User: The target is a LytTR family DNA-binding domain-containing protein from Hallella sp., possibly just one domain of it: MVLLSMKKLEERLKPHNFLRIHKSYIINMRHFLEMNRTRVTLDSQVVLPFGDSYREKLNSYITSKLLGR

The starting antibody Fv is: VH: DVHLQESGPGLVKPSQSLSLTCYVTGYSISYLVAWTWIRQFPGNKLEWMGYILLFGGKEYNPSLKNRISITRDTSKNQFFLKLNSVTAEDTASYYCAAARLFGGKPIYYWGQGTTLTVSS VL: QIVLTQSPAIMSASPGEKVTLTCSASSTVSSKTIYWYQQKPGSSPKLWIYSASNLQSGVPARFSGSGSGTSYSLTISSLEAEDGASYFCHQTGSPPRTFGGGTKLEIK

In silico complex, binder last:
Amino acid sequence: MVLLSMKKLEERLKPHNFLRIHKSYIINMRHFLEMNRTRVTLDSQVVLPFGDSYREKLNSYITSKLLGR
Amino acid sequence: DVHLQESGPGLVKPSQSLSLTCYVTGYSISYLVAWTWIRQFPGNKLEWMGYILLFGGKEYNPSLKNRISITRDTSKNQFFLKLNSVTAEDTASYYCAAARLFGGKPIYYWGQGTTLTVSS
Amino acid sequence: QIVLTQSPAIMSASPGEKVTLTCSASSTVSSKTIYWYQQKPGSSPKLWIYSASNLQSGVPARFSGSGSGTSYSLTISSLEAEDGASYFCHQTGSPPRTFGGGTKLEIK
């Protein structure tokens, strides 16, 4: 059995609009509903924590999506 | 529904600072991911002025250099523009705008605009 | 910085006509970073076309966008009276992001 690290999973999924938001969570951004500074809510109504060390990754994601508007 | 409205003094003298407030209703700005100012000059030319991001990233138009500051206050549900050392060339209509992510895509909200005149 | 040129500044056309608005960039810009805004008098600009060719939700099917490199256009296949507005192109591919000077489309 080969286990993939969260870092390797993140790398494989990033081109498909996934974002790592926590040491334990990578989410499909197509299901992103909203967030504040500490929590992410998905369209399934699942609420996940947002990890402080992922702030720069979120900023980069926001920048890449907002450039057109 | 989310509504943005600019408010400011209407008239500012050259060399002073202009300060504008964007009032937000119908949504908490703590759930927005970007806060932006745009202006439109007489003759209709549009200029993107800058934005700030949820976690403190900022990008300002280099043409505004060290004159511009964008800030927010989530407790008041407001965000702000400050532009220092104004001249007649800063006479424009000013728009606030903000974005949220929904389904991994941005949704933008624009304010109604407010006119600011710089005149002696 | 990238200059976006829209000429003429004012264009007149009659209902039913096909109208093409142009936007010329001073250097190559990715079509994914080209946007069009519609603005009516007294209102803020509204996003109309994103990534050069994709219609924003609620935009009538008579509108289309195309282009690549330095040449982009917005086309209205059969003009309607409600289409009278100013149209601005916008680029985000090369900082700072810039707008074209706009074309005011007047309905005869």

What does the site look like?

Expert: It spans helical target residues such as M29, Y61, I62 and L66, the L33–M35 strand, and loop residues including F32 and R37. The heavy chain (HC) meets it with all three CDRs, while the light chain (LC) lies near target L66–R69. Numbering is sequential along each chain. All structures and binding effects here are inferred by computation, not observed.

User: What does HC P106→I do in CDR-H3?

Expert: Predicted affinity is higher, and this variant becomes the running best. Proline rests against target K65, L66 and R69, and isoleucine keeps K65 and L66. Its branched hydrocarbon may fit that helix surface better, though the contacts alone don't explain the gain: HC R100 and LC R97 also lose hydrogen bonds to the target backbone.

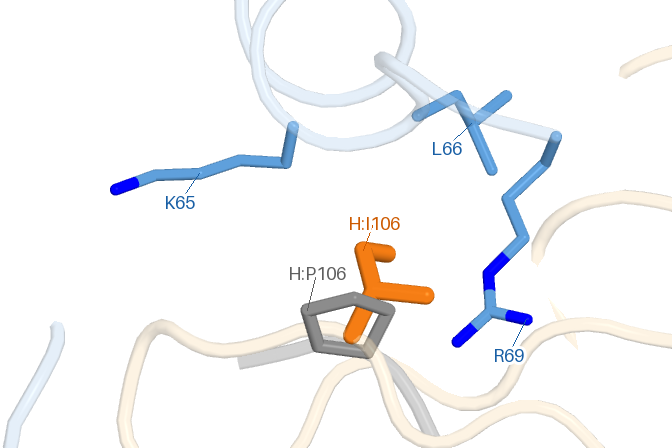
HC P106→I beside target K65, L66 and R69, with the old side chain gray, the new one orange and target residues blue. These views use one predicted model apiece and draw its polar contacts as dashes; the text follows the consensus of the predictions, so the two can differ.

User: And HC V33→Y, in CDR-H1?

Expert: It is predicted to weaken binding greatly. Valine touches only target I62. Tyrosine also reaches M35 and L66 and hydrogen-bonds to N59 and T63, but the pose shifts, and HC F55, L101 and G104 lose contacts. The ring probably needs more room than the site offers.

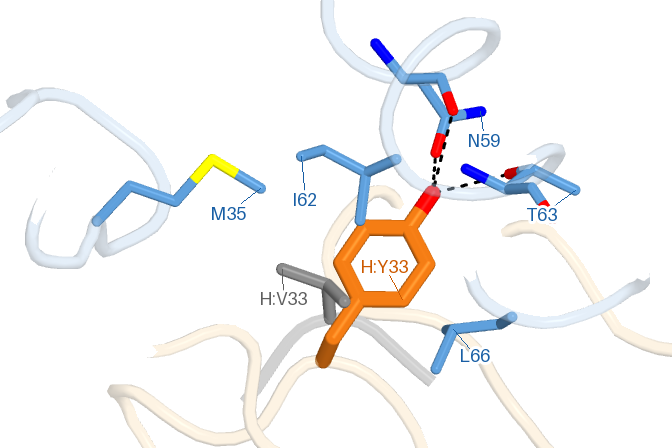
HC V33→Y with target M35, N59, I62, T63 and L66.

User: How about HC L53→H, in CDR-H2?

Expert: Predicted affinity is lower. Leucine lies against target N59, whereas histidine only grazes N59 and T63. The flat, polar ring seems a poorer fit.

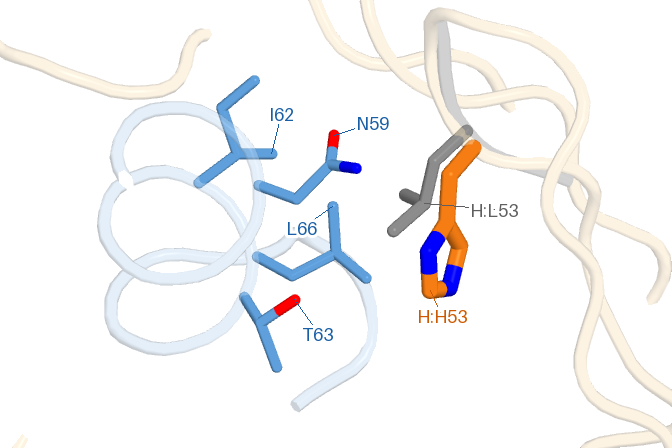
HC L53→H near target N59, I62, T63 and L66.

User: What about HC L53→D?

Expert: Predicted affinity is much lower. Aspartate replaces the packing on target N59 with a hydrogen bond, while HC L54 and G104 lose backbone hydrogen bonds and HC F55 leaves target L58. The new bond may not repay the cost of stripping water from a charge.

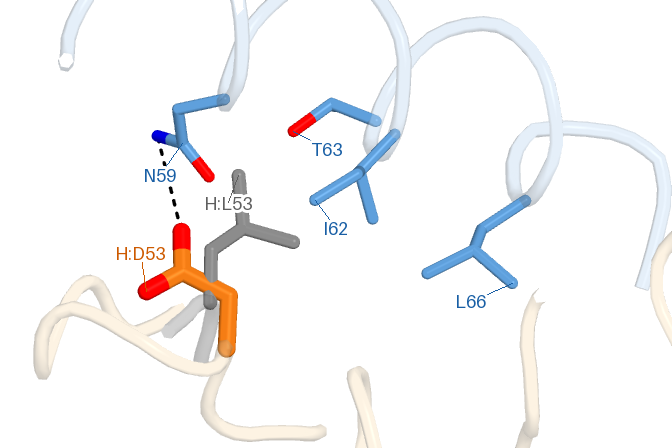
HC L53→D near target N59, I62, T63 and L66.

User: What happens with HC F55→S, in the same loop?

Expert: This edit is predicted to weaken binding. Phenylalanine nestles among target M35, R37, F50, R55 and L58, where nonpolar side chains and arginine stems suit an aromatic ring. Little serine holds none of them, and HC L54 loses its backbone hydrogen bond to target R37.

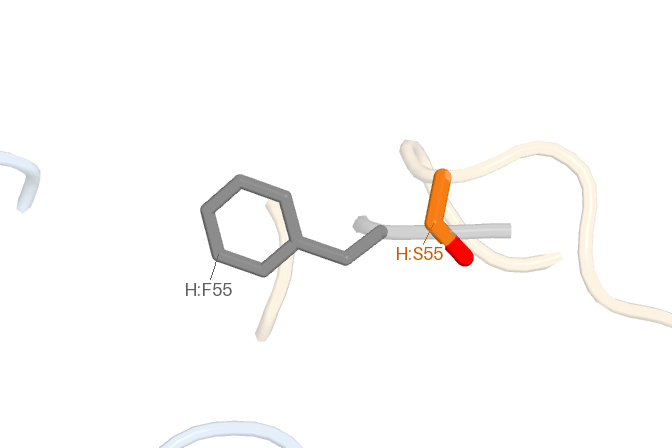
HC F55→S, with the earlier binder overlaid on the new pose and no target residue near enough to draw.

User: And HC L101→T, in CDR-H3?

Expert: Far lower affinity is predicted. Leucine sits against target M29, F32 and Y61, a largely hydrophobic patch. With the shorter, more polar threonine, no reliable pose emerges, so its contacts can't be read. Leucine may be anchoring the loop.

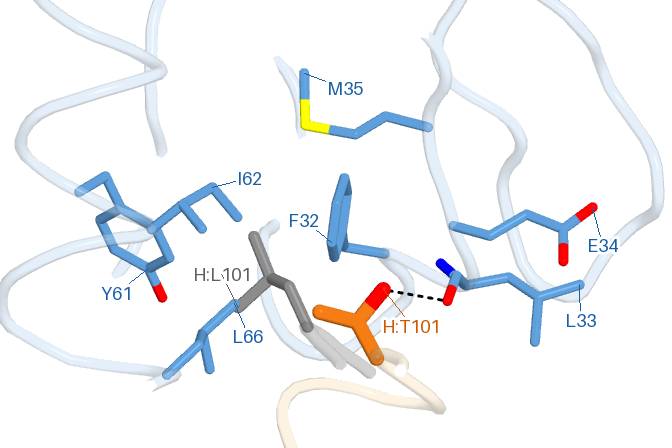
HC L101→T with target F32, L33, E34, M35, Y61, I62 and L66.

User: What does LC K32→N do in CDR-L1?

Expert: Predicted affinity is essentially unchanged. Neither residue makes lasting contact with the target, which probably explains why removing the charge matters little. The edit is not kept.

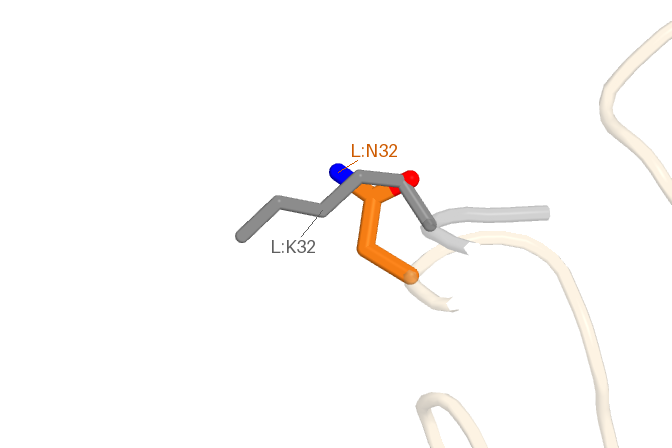
LC K32→N, with no target residue near enough to draw.

User: How does HC L53→P fare?

Expert: Predicted binding is weaker. Proline gives up the contact with target N59 and forms no steady replacement. Since it too is nonpolar, leucine's reach and shape seem to matter as well as its chemistry.

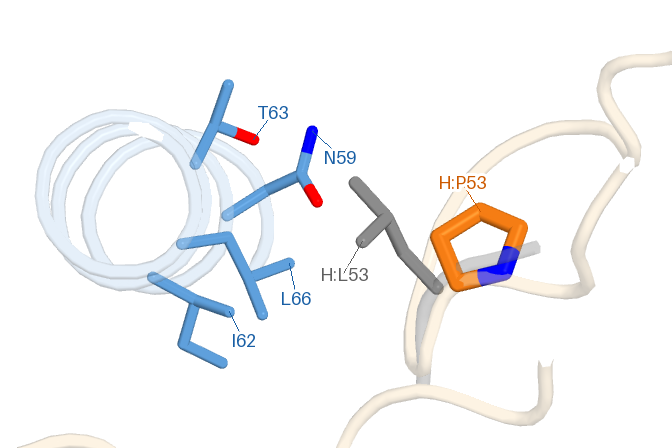
HC L53→P near target N59, I62, T63 and L66.

User: And HC L101→G?

Expert: It is predicted to weaken binding sharply, and the pose is too uncertain to interpret. Glycine has no side chain to cover target M29, F32 and Y61, and it may also loosen the loop.

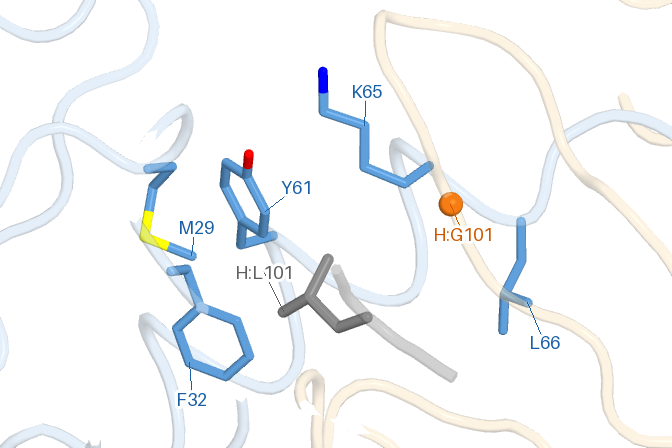
HC L101→G overlaid on the earlier design's pose, with target M29, F32, Y61, K65 and L66.

User: What about its neighbor, HC R100→T?

Expert: Predicted affinity is lower. The arginine forms a salt bridge with target E34 in the starting design, but has no stable target contact in the running best. Nor does threonine, and LC R97 even regains its bond to the target L66 backbone, so the contacts leave this loss unexplained.

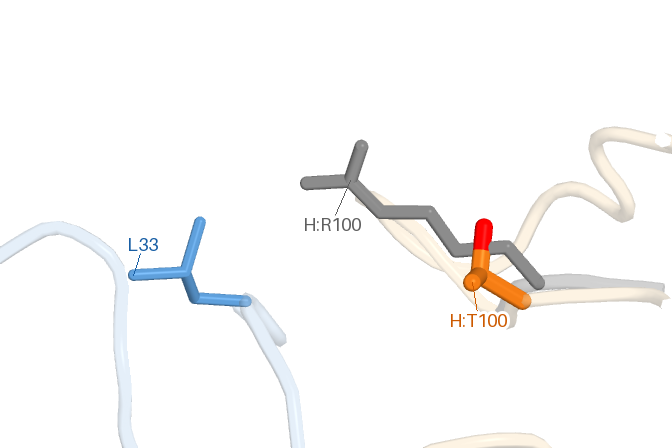
HC R100→T near target L33.

User: What comes of HC F55→E?

Expert: The predicted result is much weaker binding. Glutamate might seem a partner for target R37 and R55, but it settles on neither, and all the ring's packing disappears. The pose moves, costing HC Y27, Y31 and L54 their contacts with target E34, M35 and R37, respectively. This pocket appears to prefer nonpolar bulk to an opposite charge.

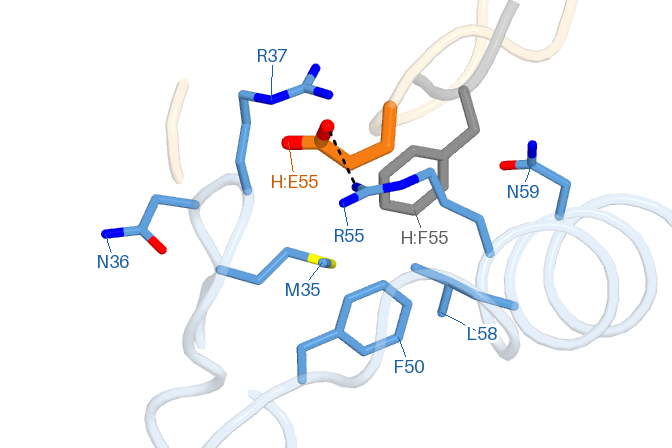
HC F55→E with target M35, N36, R37, F50, R55, L58 and N59.

User: And HC F102→G, in CDR-H3?

Expert: This variant has lower predicted affinity. Phenylalanine covers target L33, while glycine merely brushes F32 and L33. HC R100 and LC R97 recover their hydrogen bonds to the target backbone, apparently too little to offset the lost hydrophobic contact.

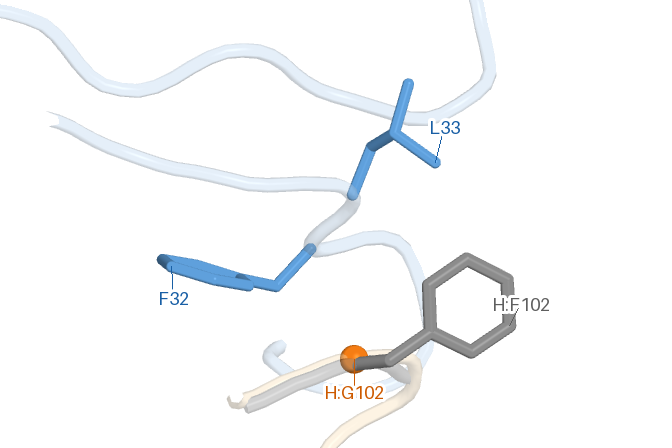
HC F102→G beside target F32 and L33.

User: How about HC G103→R, next door?

Expert: It is predicted to strengthen binding, and it joins HC P106→I in the running best. Arginine keeps glycine's backbone hydrogen bond with target F32, lies along R30 and L33, and forms a salt bridge with D43. That long stem and charged tip probably outweigh the loss of HC G104's bond to target Y61.

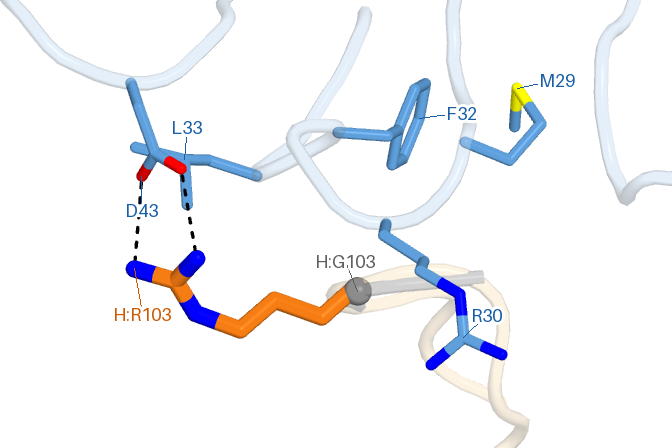
HC G103→R with target M29, R30, F32, L33 and D43.

User: What does HC V33→Y do on this background?

Expert: Predicted affinity is again far lower. Tyrosine adds target M35 to valine's contact with I62, but HC L53 parts from target N59 and HC R103 from target R30. A similar result on both backgrounds supports the idea that space here is tight.

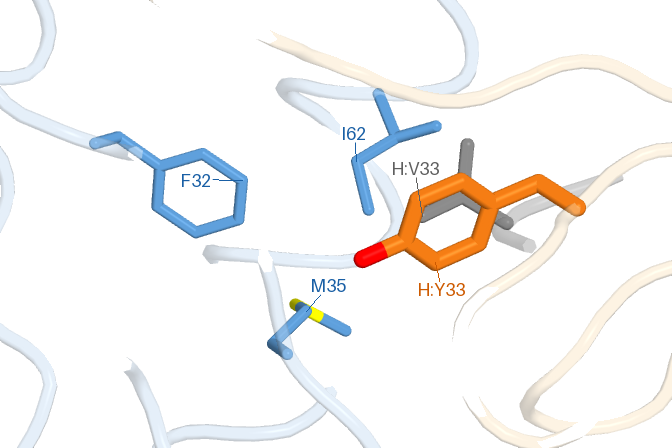
HC V33→Y with target F32, M35 and I62.

User: And HC L101→W?

Expert: A large drop in affinity is predicted. In the running best, leucine contacts target F32 and Y61, and tryptophan adds M29, M35, I62 and K65. Yet HC Y51, L53 and R103 come away from target L66, N59 and R30, respectively. The bulky ring likely gains its contacts by displacing others.

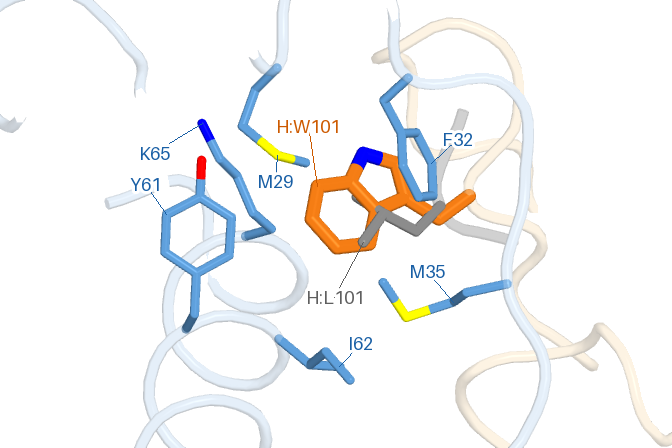
HC L101→W with target M29, F32, M35, Y61, I62 and K65.

User: What about LC S51→R, in CDR-L2?

Expert: Predicted affinity stays about level, and the edit is not carried forward. Serine hydrogen-bonds to the target G68 backbone, whereas arginine only skims that residue. The bond seems to contribute little.

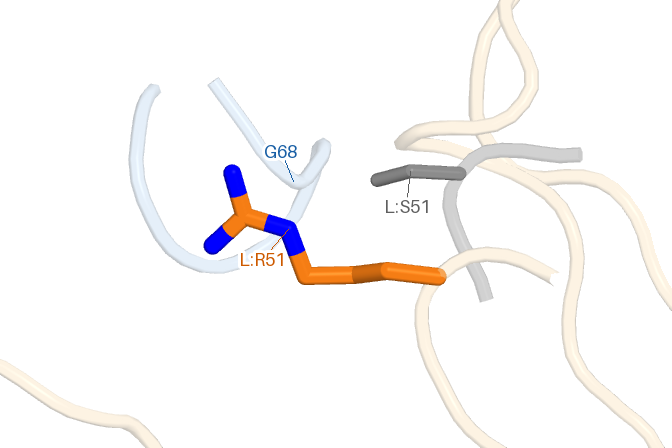
LC S51→R beside target G68.

User: How does HC L101→P turn out?

Expert: Predicted binding is about the same, so leucine stays. Proline keeps target F32 and trades Y61 for M29 and L66, with some rearrangement of other contacts. Its compact nonpolar ring may cover the patch in a different way while steadying the loop.

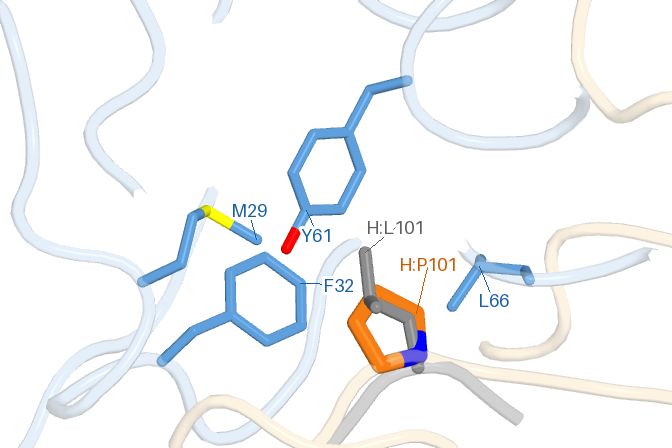
HC L101→P with target M29, F32, Y61 and L66.

User: And HC L101→V?

Expert: Predicted affinity is lower. Valine retains target F32 but loses Y61 without finding proline's alternative partners, and HC R103 slips off target R30. Being nonpolar is apparently not enough without the shape to span the patch.

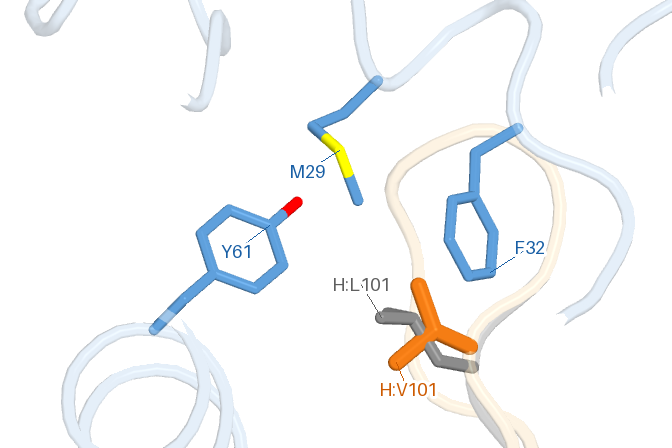
HC L101→V with target M29, F32 and Y61.

User: Which design comes out best overall?

Expert: The one carrying HC P106→I and HC G103→R, with a confidently modelled interface and much higher predicted affinity than the start: VH: DVHLQESGPGLVKPSQSLSLTCYVTGYSISYLVAWTWIRQFPGNKLEWMGYILLFGGKEYNPSLKNRISITRDTSKNQFFLKLNSVTAEDTASYYCAAARLFRGKIIYYWGQGTTLTVSS VL: QIVLTQSPAIMSASPGEKVTLTCSASSTVSSKTIYWYQQKPGSSPKLWIYSASNLQSGVPARFSGSGSGTSYSLTISSLEAEDGASYFCHQTGSPPRTFGGGTKLEIK

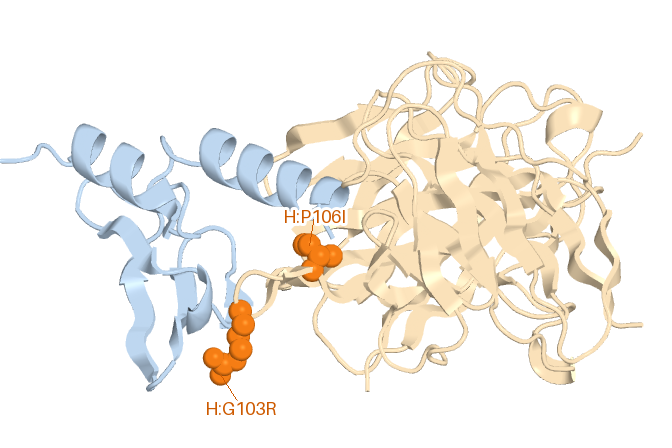
The whole final complex, target pale blue and binder pale orange, with the side chains changed by HC P106→I and G103→R as orange spheres.

User: So what does this target want from a binder?

Expert: The predictions favor well-fitted nonpolar contacts from the HC. They support phenylalanine at HC 55 in the pocket around target M35, F50 and L58, and leucine or proline at HC 101 against target F32. They also favor leucine at HC 53 by target N59, phenylalanine at HC 102 over target L33, and isoleucine at HC 106 along target K65 and L66. Arginine suits HC 103, where it reaches target D43, and is preferred to threonine at HC 100 for unclear reasons. The edits at LC 32 and 51 make little predicted difference.

The predictions argue against acidic side chains at HC 53 and 55, stripping the rings from HC 55 and 102, and glycine, threonine or valine at HC 101. They also disfavor bulky aromatics at HC 33 and 101, where extra contacts come with losses elsewhere in the interface.